How do you get a small helical protein to sit on a surface that mixes aromatic rings and aliphatic side chains with a few polar and charged groups? That is the problem at this site on RfaH, a transcription and translation regulator from Gammaproteobacteria. The surface is pieced together from strands, loops and a helix, and an 86-residue minibinder has to match both its shape and its chemistry. All structures and outcomes here are computed predictions, with no measurement behind them.

Target sequence: MFNWFVIQSKPGQLLKAQAELEQQGFETYLPLLKTEQIKKGKRVEVEAPLFPGYLFIFLSKEESNWRPIRSTRGVAKLISFGSEPAIVPKDVVNAIRAQLRHTDAEQSFRKDDKVSISDGPFKDLQAVFIEYDGEQRAFVLMELLGRWQKMSVELSAIS

Starting binder: MTKKERKRQQEIADKLQHAITRLYGGEGPNSKQTRQIIKEFIQIRKEAKELGSKLLYNLADFMIFKGKQVLVEAIAFELATGISSN

The two are predicted to dock like this:
């Protein structure tokens, strides 16, 4: 019977640990939180582990070969309490997946989203998101003087 | 998020991860330990609300529900076997 178990990686080696385990044929899950950050005046998508230093691995006590796991590059240990490894139920892992999908949807702008301008000459005006204009800007529709105008604005200036 | 808020989120997530693994520790927690873990999830939910993280709030809230399920199982085991956690 397969269940989820918890791997702690060596410092700074979480992605390496995942890659090495998957190369051996293990199924893993590394929850990544995608966020937008302002770097040098530019919004960039940043992925970071939800649980730094930890990932899940899908194993069976009856069917899996556990011996190479602890010696895999990037792996520090298989988390245990007492003599037995911790077993995370599938519905808990699935709840993590579902919440991350929901969070990603809320952080991305989609066509027709209503946005507010937070900076610049149009500060505090409402606009409608059309599409991204490269990495730093977006096209929006804004009503000015009774007419709708398509404009390119800094992503850092909408929310 | 600010740099300070991202650091706080990581701290709360680390607490959440640790509490989840303790709830499902190999031999399983007794009823006293399970009640303590549920209290930890409740505190994590409060901290997630203060941070404004819907993600961590909803996960902690779900884990409170899961913790109560484990508690019922632990109490039932203790009644059936006569073992008390005090």
């Amino acid at each position: 019977m397969f269940n989820w178990f918890v791997i702690q990686s060596k410092p700074g080696q979480l992605l390496k640990a995942q890659a090495e385990l998957e190369q051996q044929g293990f199924e893993t899950y590394l929850p990544l939180l995608k966020t937008e950050q302002i770097k040098k005046g530019k919004r960039v998508e940043v992925e970071a582990p939800l649980f730094p230093g930890y990932l899940f691995i899908f194993l069976s006590k009856e069917e899996s070969n556990w011996r190479p796991i602890r010696s895999t590059r990037g792996v520090a240990k298989l988390i245990s309490f007492g003599s037995e490894p911790a077993i995370v139920p599938k519905d808990v892992v699935n709840a993590i997946r579902a919440q991350l999908r929901h969070t990603d949807a809320e952080q991305s702008f989609r066509k027709d989203d209503k946005v507010s301008i937070s900076d610049g000459p149009f500060k505090d005006l409402q606009a409608v998101f059309i599409e991204y204009d490269g990495e730093q800007r977006a096209f929006v529709l804004m009503e000015l003087l009774g007419r709708w105008q398509k404009m390119s604005v800094e992503l850092s200036a909408i929310s | 998020m600010t740099k300070k808020e991202r650091k706080r989120q990581q701290e709360i997530a680390d607490k959440l991860q640790h509490a989840i693994t303790r709830l499902y520790g190999g031999e399983g927690p007794n009823s006293k330990q399970t009640r303590q873990i549920i209290k930890e999830f409740i505190q994590i939910r409060k901290e997630a609300k203060e941070l404004g993280s819907k993600l961590l709030y909803n996960l902690a809230d779900f884990m409170i529900f899961k913790g109560k399920q484990v508690l019922v199982e632990a109490i039932a085991f203790e009644l059936a076997t006569g073992i008390s956690s005090n």

Initially, binder helix 1 runs across target F51, Y54 and F81, while helix 3 meets the target helix carrying D91, V92 and Q99. Each round edits the best design so far, called the template.

Round 1 changes R to K at position 6 and D to A at position 14, both in helix 1. Binder R6 rests against target Q37, and D14 grazes target Y54. The variant ranks about level, so the template stays. K6 only brushes Q37, A14 has no steady partner, and binder L59 loses target A95. Neither original side chain seems essential.

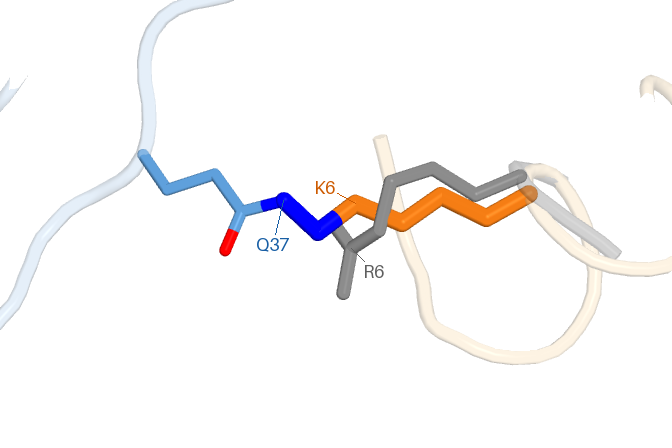
R to K at position 6 beside target Q37, with the old side chain gray, the new one orange and target residues blue. Throughout, dashed lines are the polar contacts of just the one model drawn; the text follows the consensus of the predictions, so the two can differ.

Round 2 tries A to V at position 13, where helix 1 meets target L50 and F51, and G to V at position 25, a loop residue skimming target F81 and A86. This pair ranks far lower, and no reliable bound arrangement emerges. Valine might crowd the alanine's spot or restrict a backbone that needs glycine, but the two effects cannot be separated.

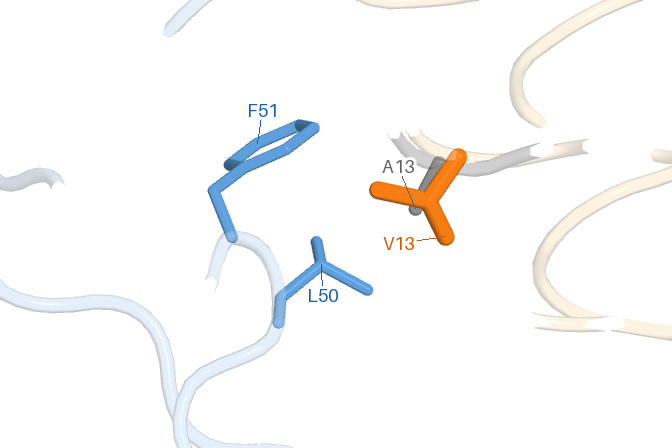
A to V at position 13, with target L50 and F51.

Round 3 changes F to R at position 62 in helix 3, where the ring lies against target D91, V92 and A95. The result ranks far lower, with no dependable placement on the target. Although arginine could in principle pair with D91, it is probably a poor substitute for a flat nonpolar cover over V92 and A95.

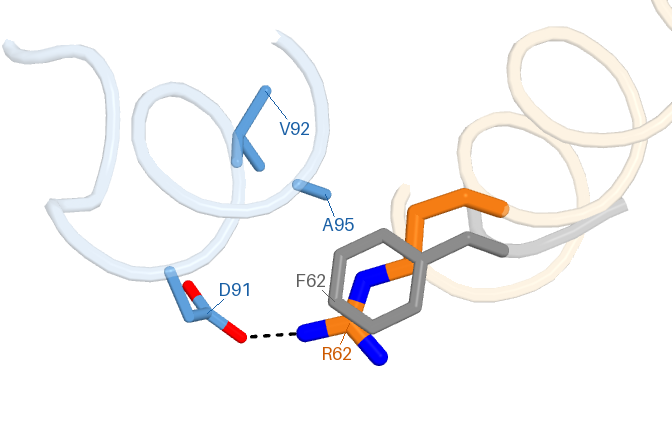
F to R at position 62, with target D91, V92 and A95.

In round 4 the edit is L to E at position 56, a helix 3 residue that only brushes target L50. It ranks far lower, and the bound arrangement becomes uncertain. So light a contact hardly explains this. Perhaps a charge is costly in these nonpolar surroundings, or the leucine supports the binder's own fold.

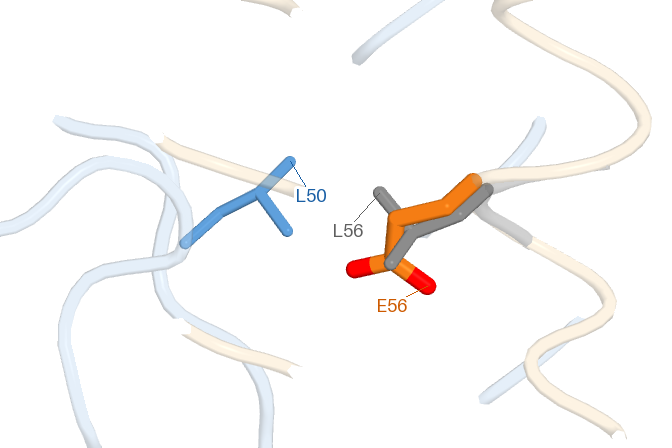
L to E at position 56 near target L50, with the variant overlaid on the earlier design's pose.

Round 5 changes T to V at position 21 in helix 1, where threonine touches target V6, I79 and F81. The design ranks higher and becomes the template. V21 keeps only F81 as a firm partner, and binder L55 loses target L33, so added contact is not the explanation. More likely, replacing a hydroxyl with a methyl avoids stripping water from a polar group in a greasy patch.

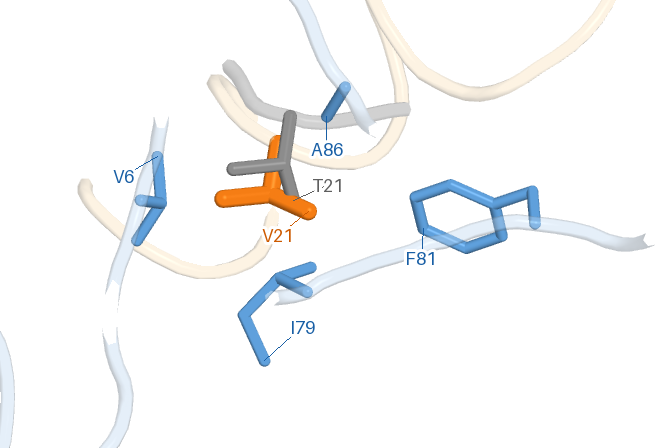
T to V at position 21, with target V6, I79, F81 and A86.

Round 6 combines R to P at position 6, next to target Q37, with L to F at position 55, where helix 3 meets target L50, Q99 and L100. The combination ranks far lower and cannot be placed with confidence. Proline may disrupt helix 1, the ring may fit badly where leucine sat, or both.

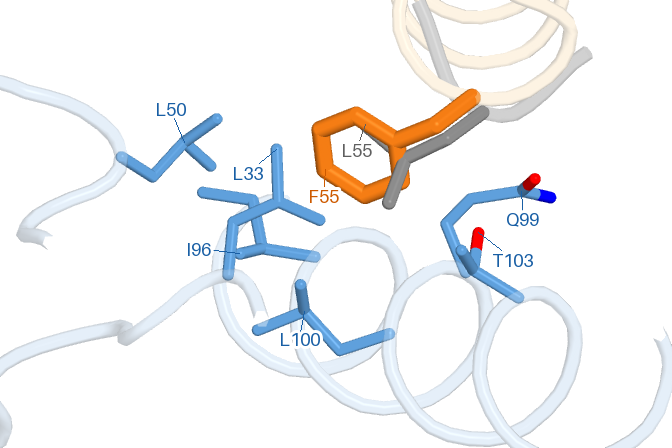
L to F at position 55, with target residues including L50, Q99 and L100.

Round 7 pairs R to E at position 6 with L to F at position 56. The arginine leans on target Q37, and the leucine just reaches target L50. This variant ranks lower. E6 hardly meets Q37, F56 settles against L50, and binder V21 picks up target I79, but binder A13 loses target L50 and F51. The larger ring may be displacing helix 1, though the charge reversal could also contribute.

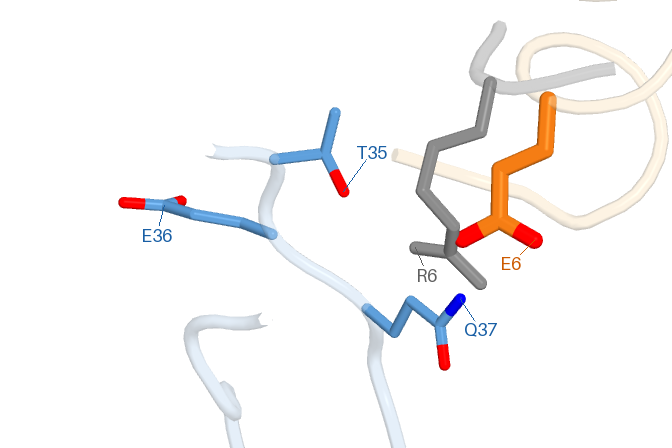
R to E at position 6, with target T35, E36 and Q37.

Round 8 makes I to M at position 20, in light contact with target V88, and L to S at position 55, which sits on target L50, Q99 and L100. The pair ranks far lower. M20 reaches target F51 and binder Q10 gains target P52, while S55 merely skims target L33, Q99 and L100. Losing leucine's nonpolar bulk is a plausible cause, although it is not tested alone.

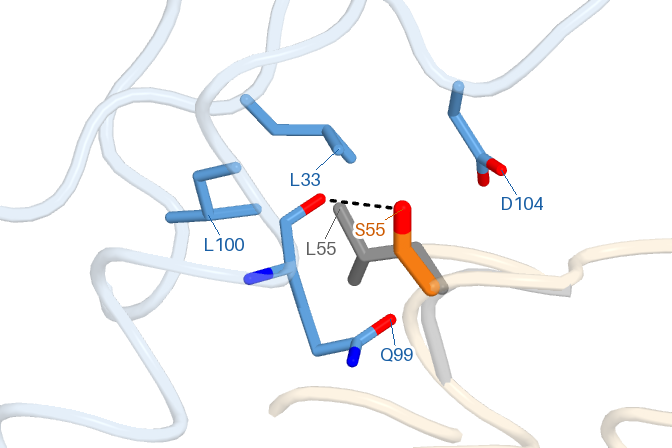
L to S at position 55 near target L33, Q99 and L100, with the old binder overlaid on the new pose.

Round 9 brings R to M at position 22, which grazes target F81, and L to W at position 55, again starting from contacts with target L50, Q99 and L100. It ranks lower. M22 lies on F81, and W55 keeps leucine's partners while adding target L33, T103 and E106, with hydrogen bonding to E106. Binder M1 also engages target residues 106 to 108. Yet A13 again loses target L50 and F51, suggesting that new contacts at the edge may not repay a disturbed fit of helix 1.

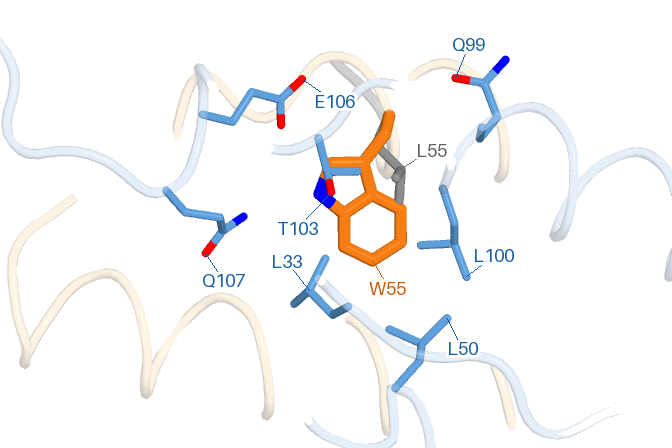
L to W at position 55 among target residues including L33, L50, T103 and E106, with the old binder overlaid on the new pose.

Round 10 changes D to L at position 14, where the template's aspartate has no steady target partner. The variant ranks higher, so L14 joins V21 in the template. Leucine contacts target F51, P52 and Y54, while binder Q10 gains P52 and V21 gains target I79. It probably reaches a nonpolar surface that aspartate is too polar, and alanine too short, to use.

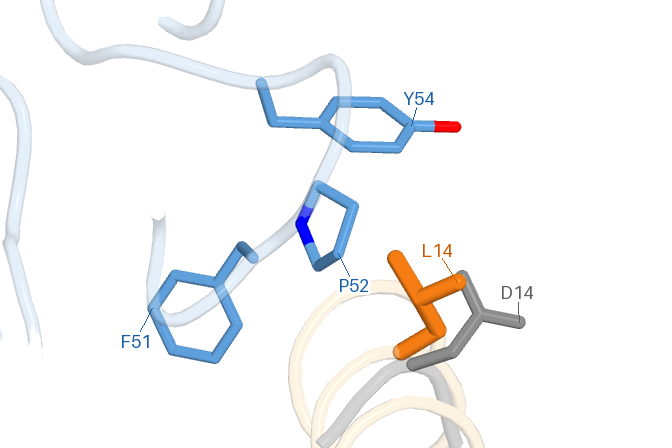
D to L at position 14, with target F51, P52 and Y54.

Round 11 tests G to W at position 25, the loop glycine lightly touching target F81 and A86. The edit ranks lower. W25 lies against F81, but binder L14 loses target F51, V21 loses target V6, and R22 loses F81. Bulk here seems to shift helix 1, which would also fit the valine result in round 2.

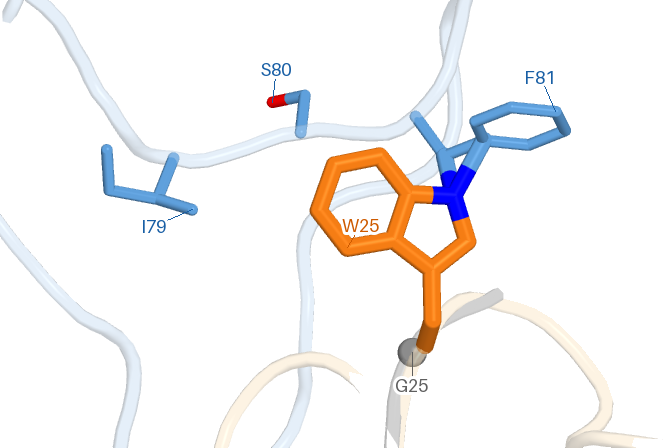
G to W at position 25 near target I79, S80 and F81, with the old binder overlaid on the new pose.

Round 12 changes L to K at position 79, a helix 3 residue with no lasting target contact. The ranking is essentially unchanged, and the template stays. Lysine finds no partner either, presumably because the position lies outside the interface.

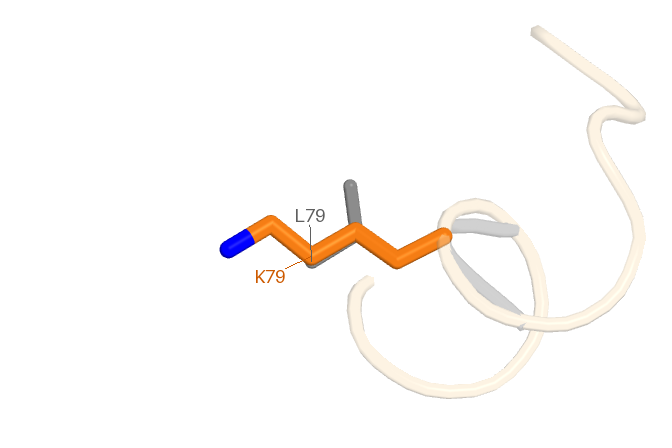
L to K at position 79, with the old binder overlaid on the new pose and no target residue near enough to draw.

Round 13 makes Q to E at position 69, also on helix 3 and without a steady target partner. It ranks about the same and is not kept. The glutamate likewise stays clear of the target, so its charge apparently matters little.

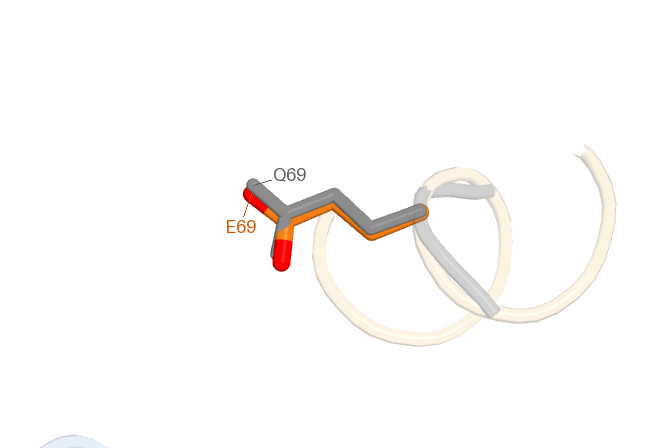
Q to E at position 69, with no target residue near enough to draw.

Round 14 changes G to Q at position 26, a loop residue that skims target F81, E84, P85 and A86. The result is roughly a tie, leaving the template alone. Q26 has no stable contact, binder E27 gains target G82, and binder Y24 loses its backbone hydrogen bond to target I87. These shifts may offset each other.

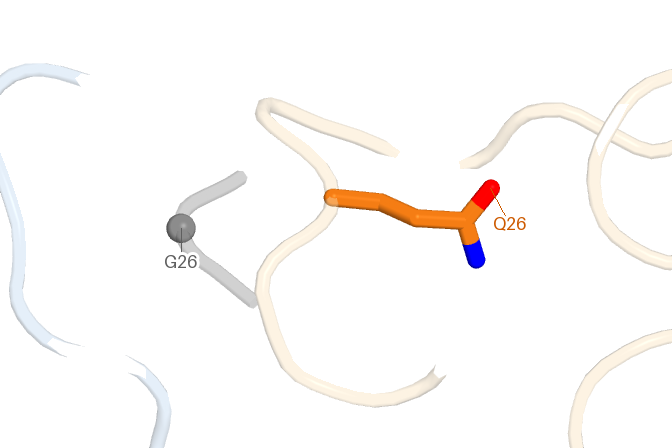
G to Q at position 26, with the old binder overlaid on the new pose and no target residue within drawing range.

Round 15 tries L to F at position 14, where leucine covers target F51, P52 and Y54. Phenylalanine ranks lower. It only grazes Y54, and although binder L16 gains F51, V21 loses target V6. Being nonpolar appears insufficient here, as the rigid ring probably cannot nestle in the way leucine does.

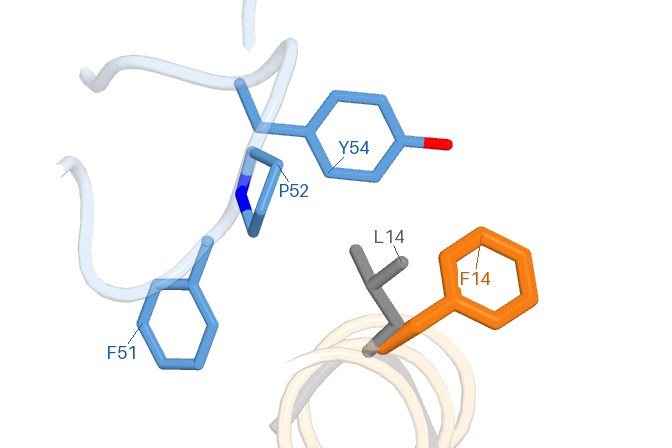
L to F at position 14, with target F51, P52 and Y54.

Round 16 combines Q to I at position 17 with V to I at position 21, a turn apart on helix 1. Q17 touches target F51 and Y54, and V21 touches target V6, I79 and F81. The pair ranks higher and becomes the template. Both positions keep their partners, with I17 adding target F56 and I21 adding Y54, though binder L14 loses F51. The isoleucines likely form a more continuous nonpolar ridge against the aromatic rings, but neither can be credited alone.

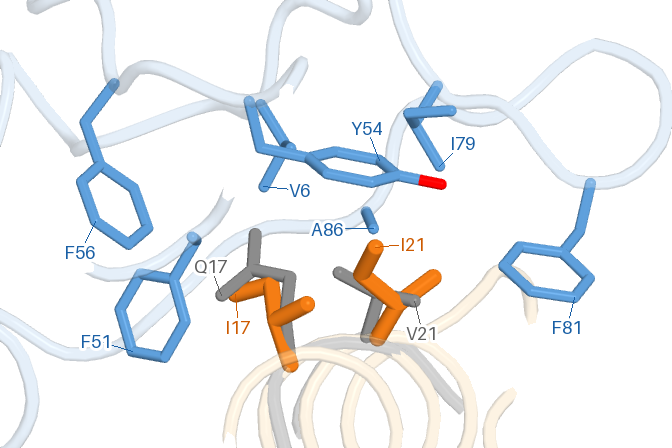
Q to I at position 17 and V to I at position 21, with target residues including F51, Y54, F56 and F81.

Round 17 changes V to A at position 72, a helix 3 residue with no consistent target contact. The ranking hardly moves, and the template keeps valine. Alanine makes no steady contact either, suggesting that the extra bulk is dispensable.

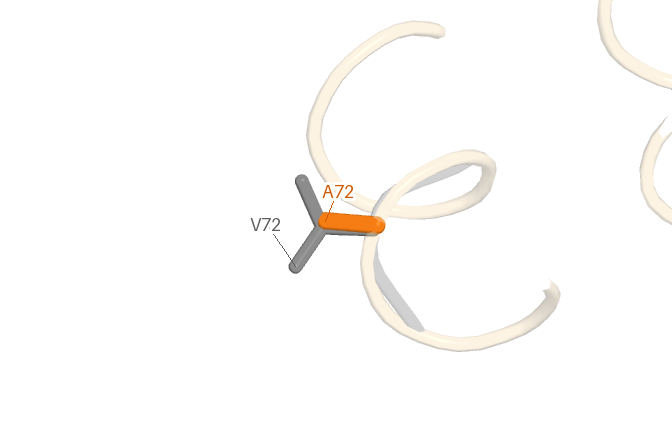
V to A at position 72, with the old binder overlaid on the new pose and no target residue close enough to show.

The best design is the template from round 16, which ranks far higher than the start and has a confidently predicted interface. Its net edits are D to L at position 14, Q to I at position 17 and T to I at position 21, by way of valine.

Final binder: MTKKERKRQQEIALKLIHAIIRLYGGEGPNSKQTRQIIKEFIQIRKEAKELGSKLLYNLADFMIFKGKQVLVEAIAFELATGISSN

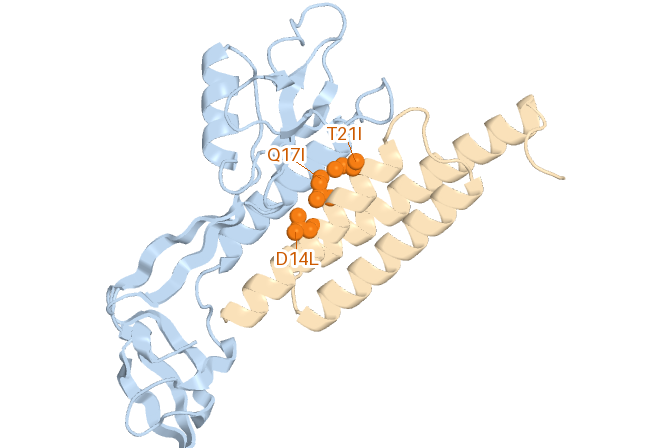
The whole final complex, with the target pale blue, the binder pale orange and side chains that differ from the start as orange spheres.

For this target, the predictions favor a ridge of medium-sized aliphatic side chains on helix 1: L14 on target P52 and Y54, I17 on target F51, Y54 and F56, and I21 on target V6, Y54, I79 and F81. Around that ridge, a small A13 sits against target L50 and F51, H18 hydrogen bonds to target Y54, and Y24 pairs its backbone with that of target I87.

On helix 3, they favor keeping L55, L56 and F62. Together with L59 and M63, these present a nonpolar face to target L50 and the helix around V92, A95 and L100. Binder N58 hydrogen bonds to target Q99 and K66 forms a salt bridge with target D91, though neither is tested by an edit.

The predictions disfavor glutamate at binder position 56, arginine at 62, phenylalanine in place of L14 and bulk at 25. Replacing L55 with something much smaller or aromatic also looks risky, although that evidence comes only from paired edits. Positions 69, 72 and 79 tolerate the edits tried, while the gains in predicted binding come from nonpolar side chains that fit the target's aromatic patch without pushing their neighbors off it.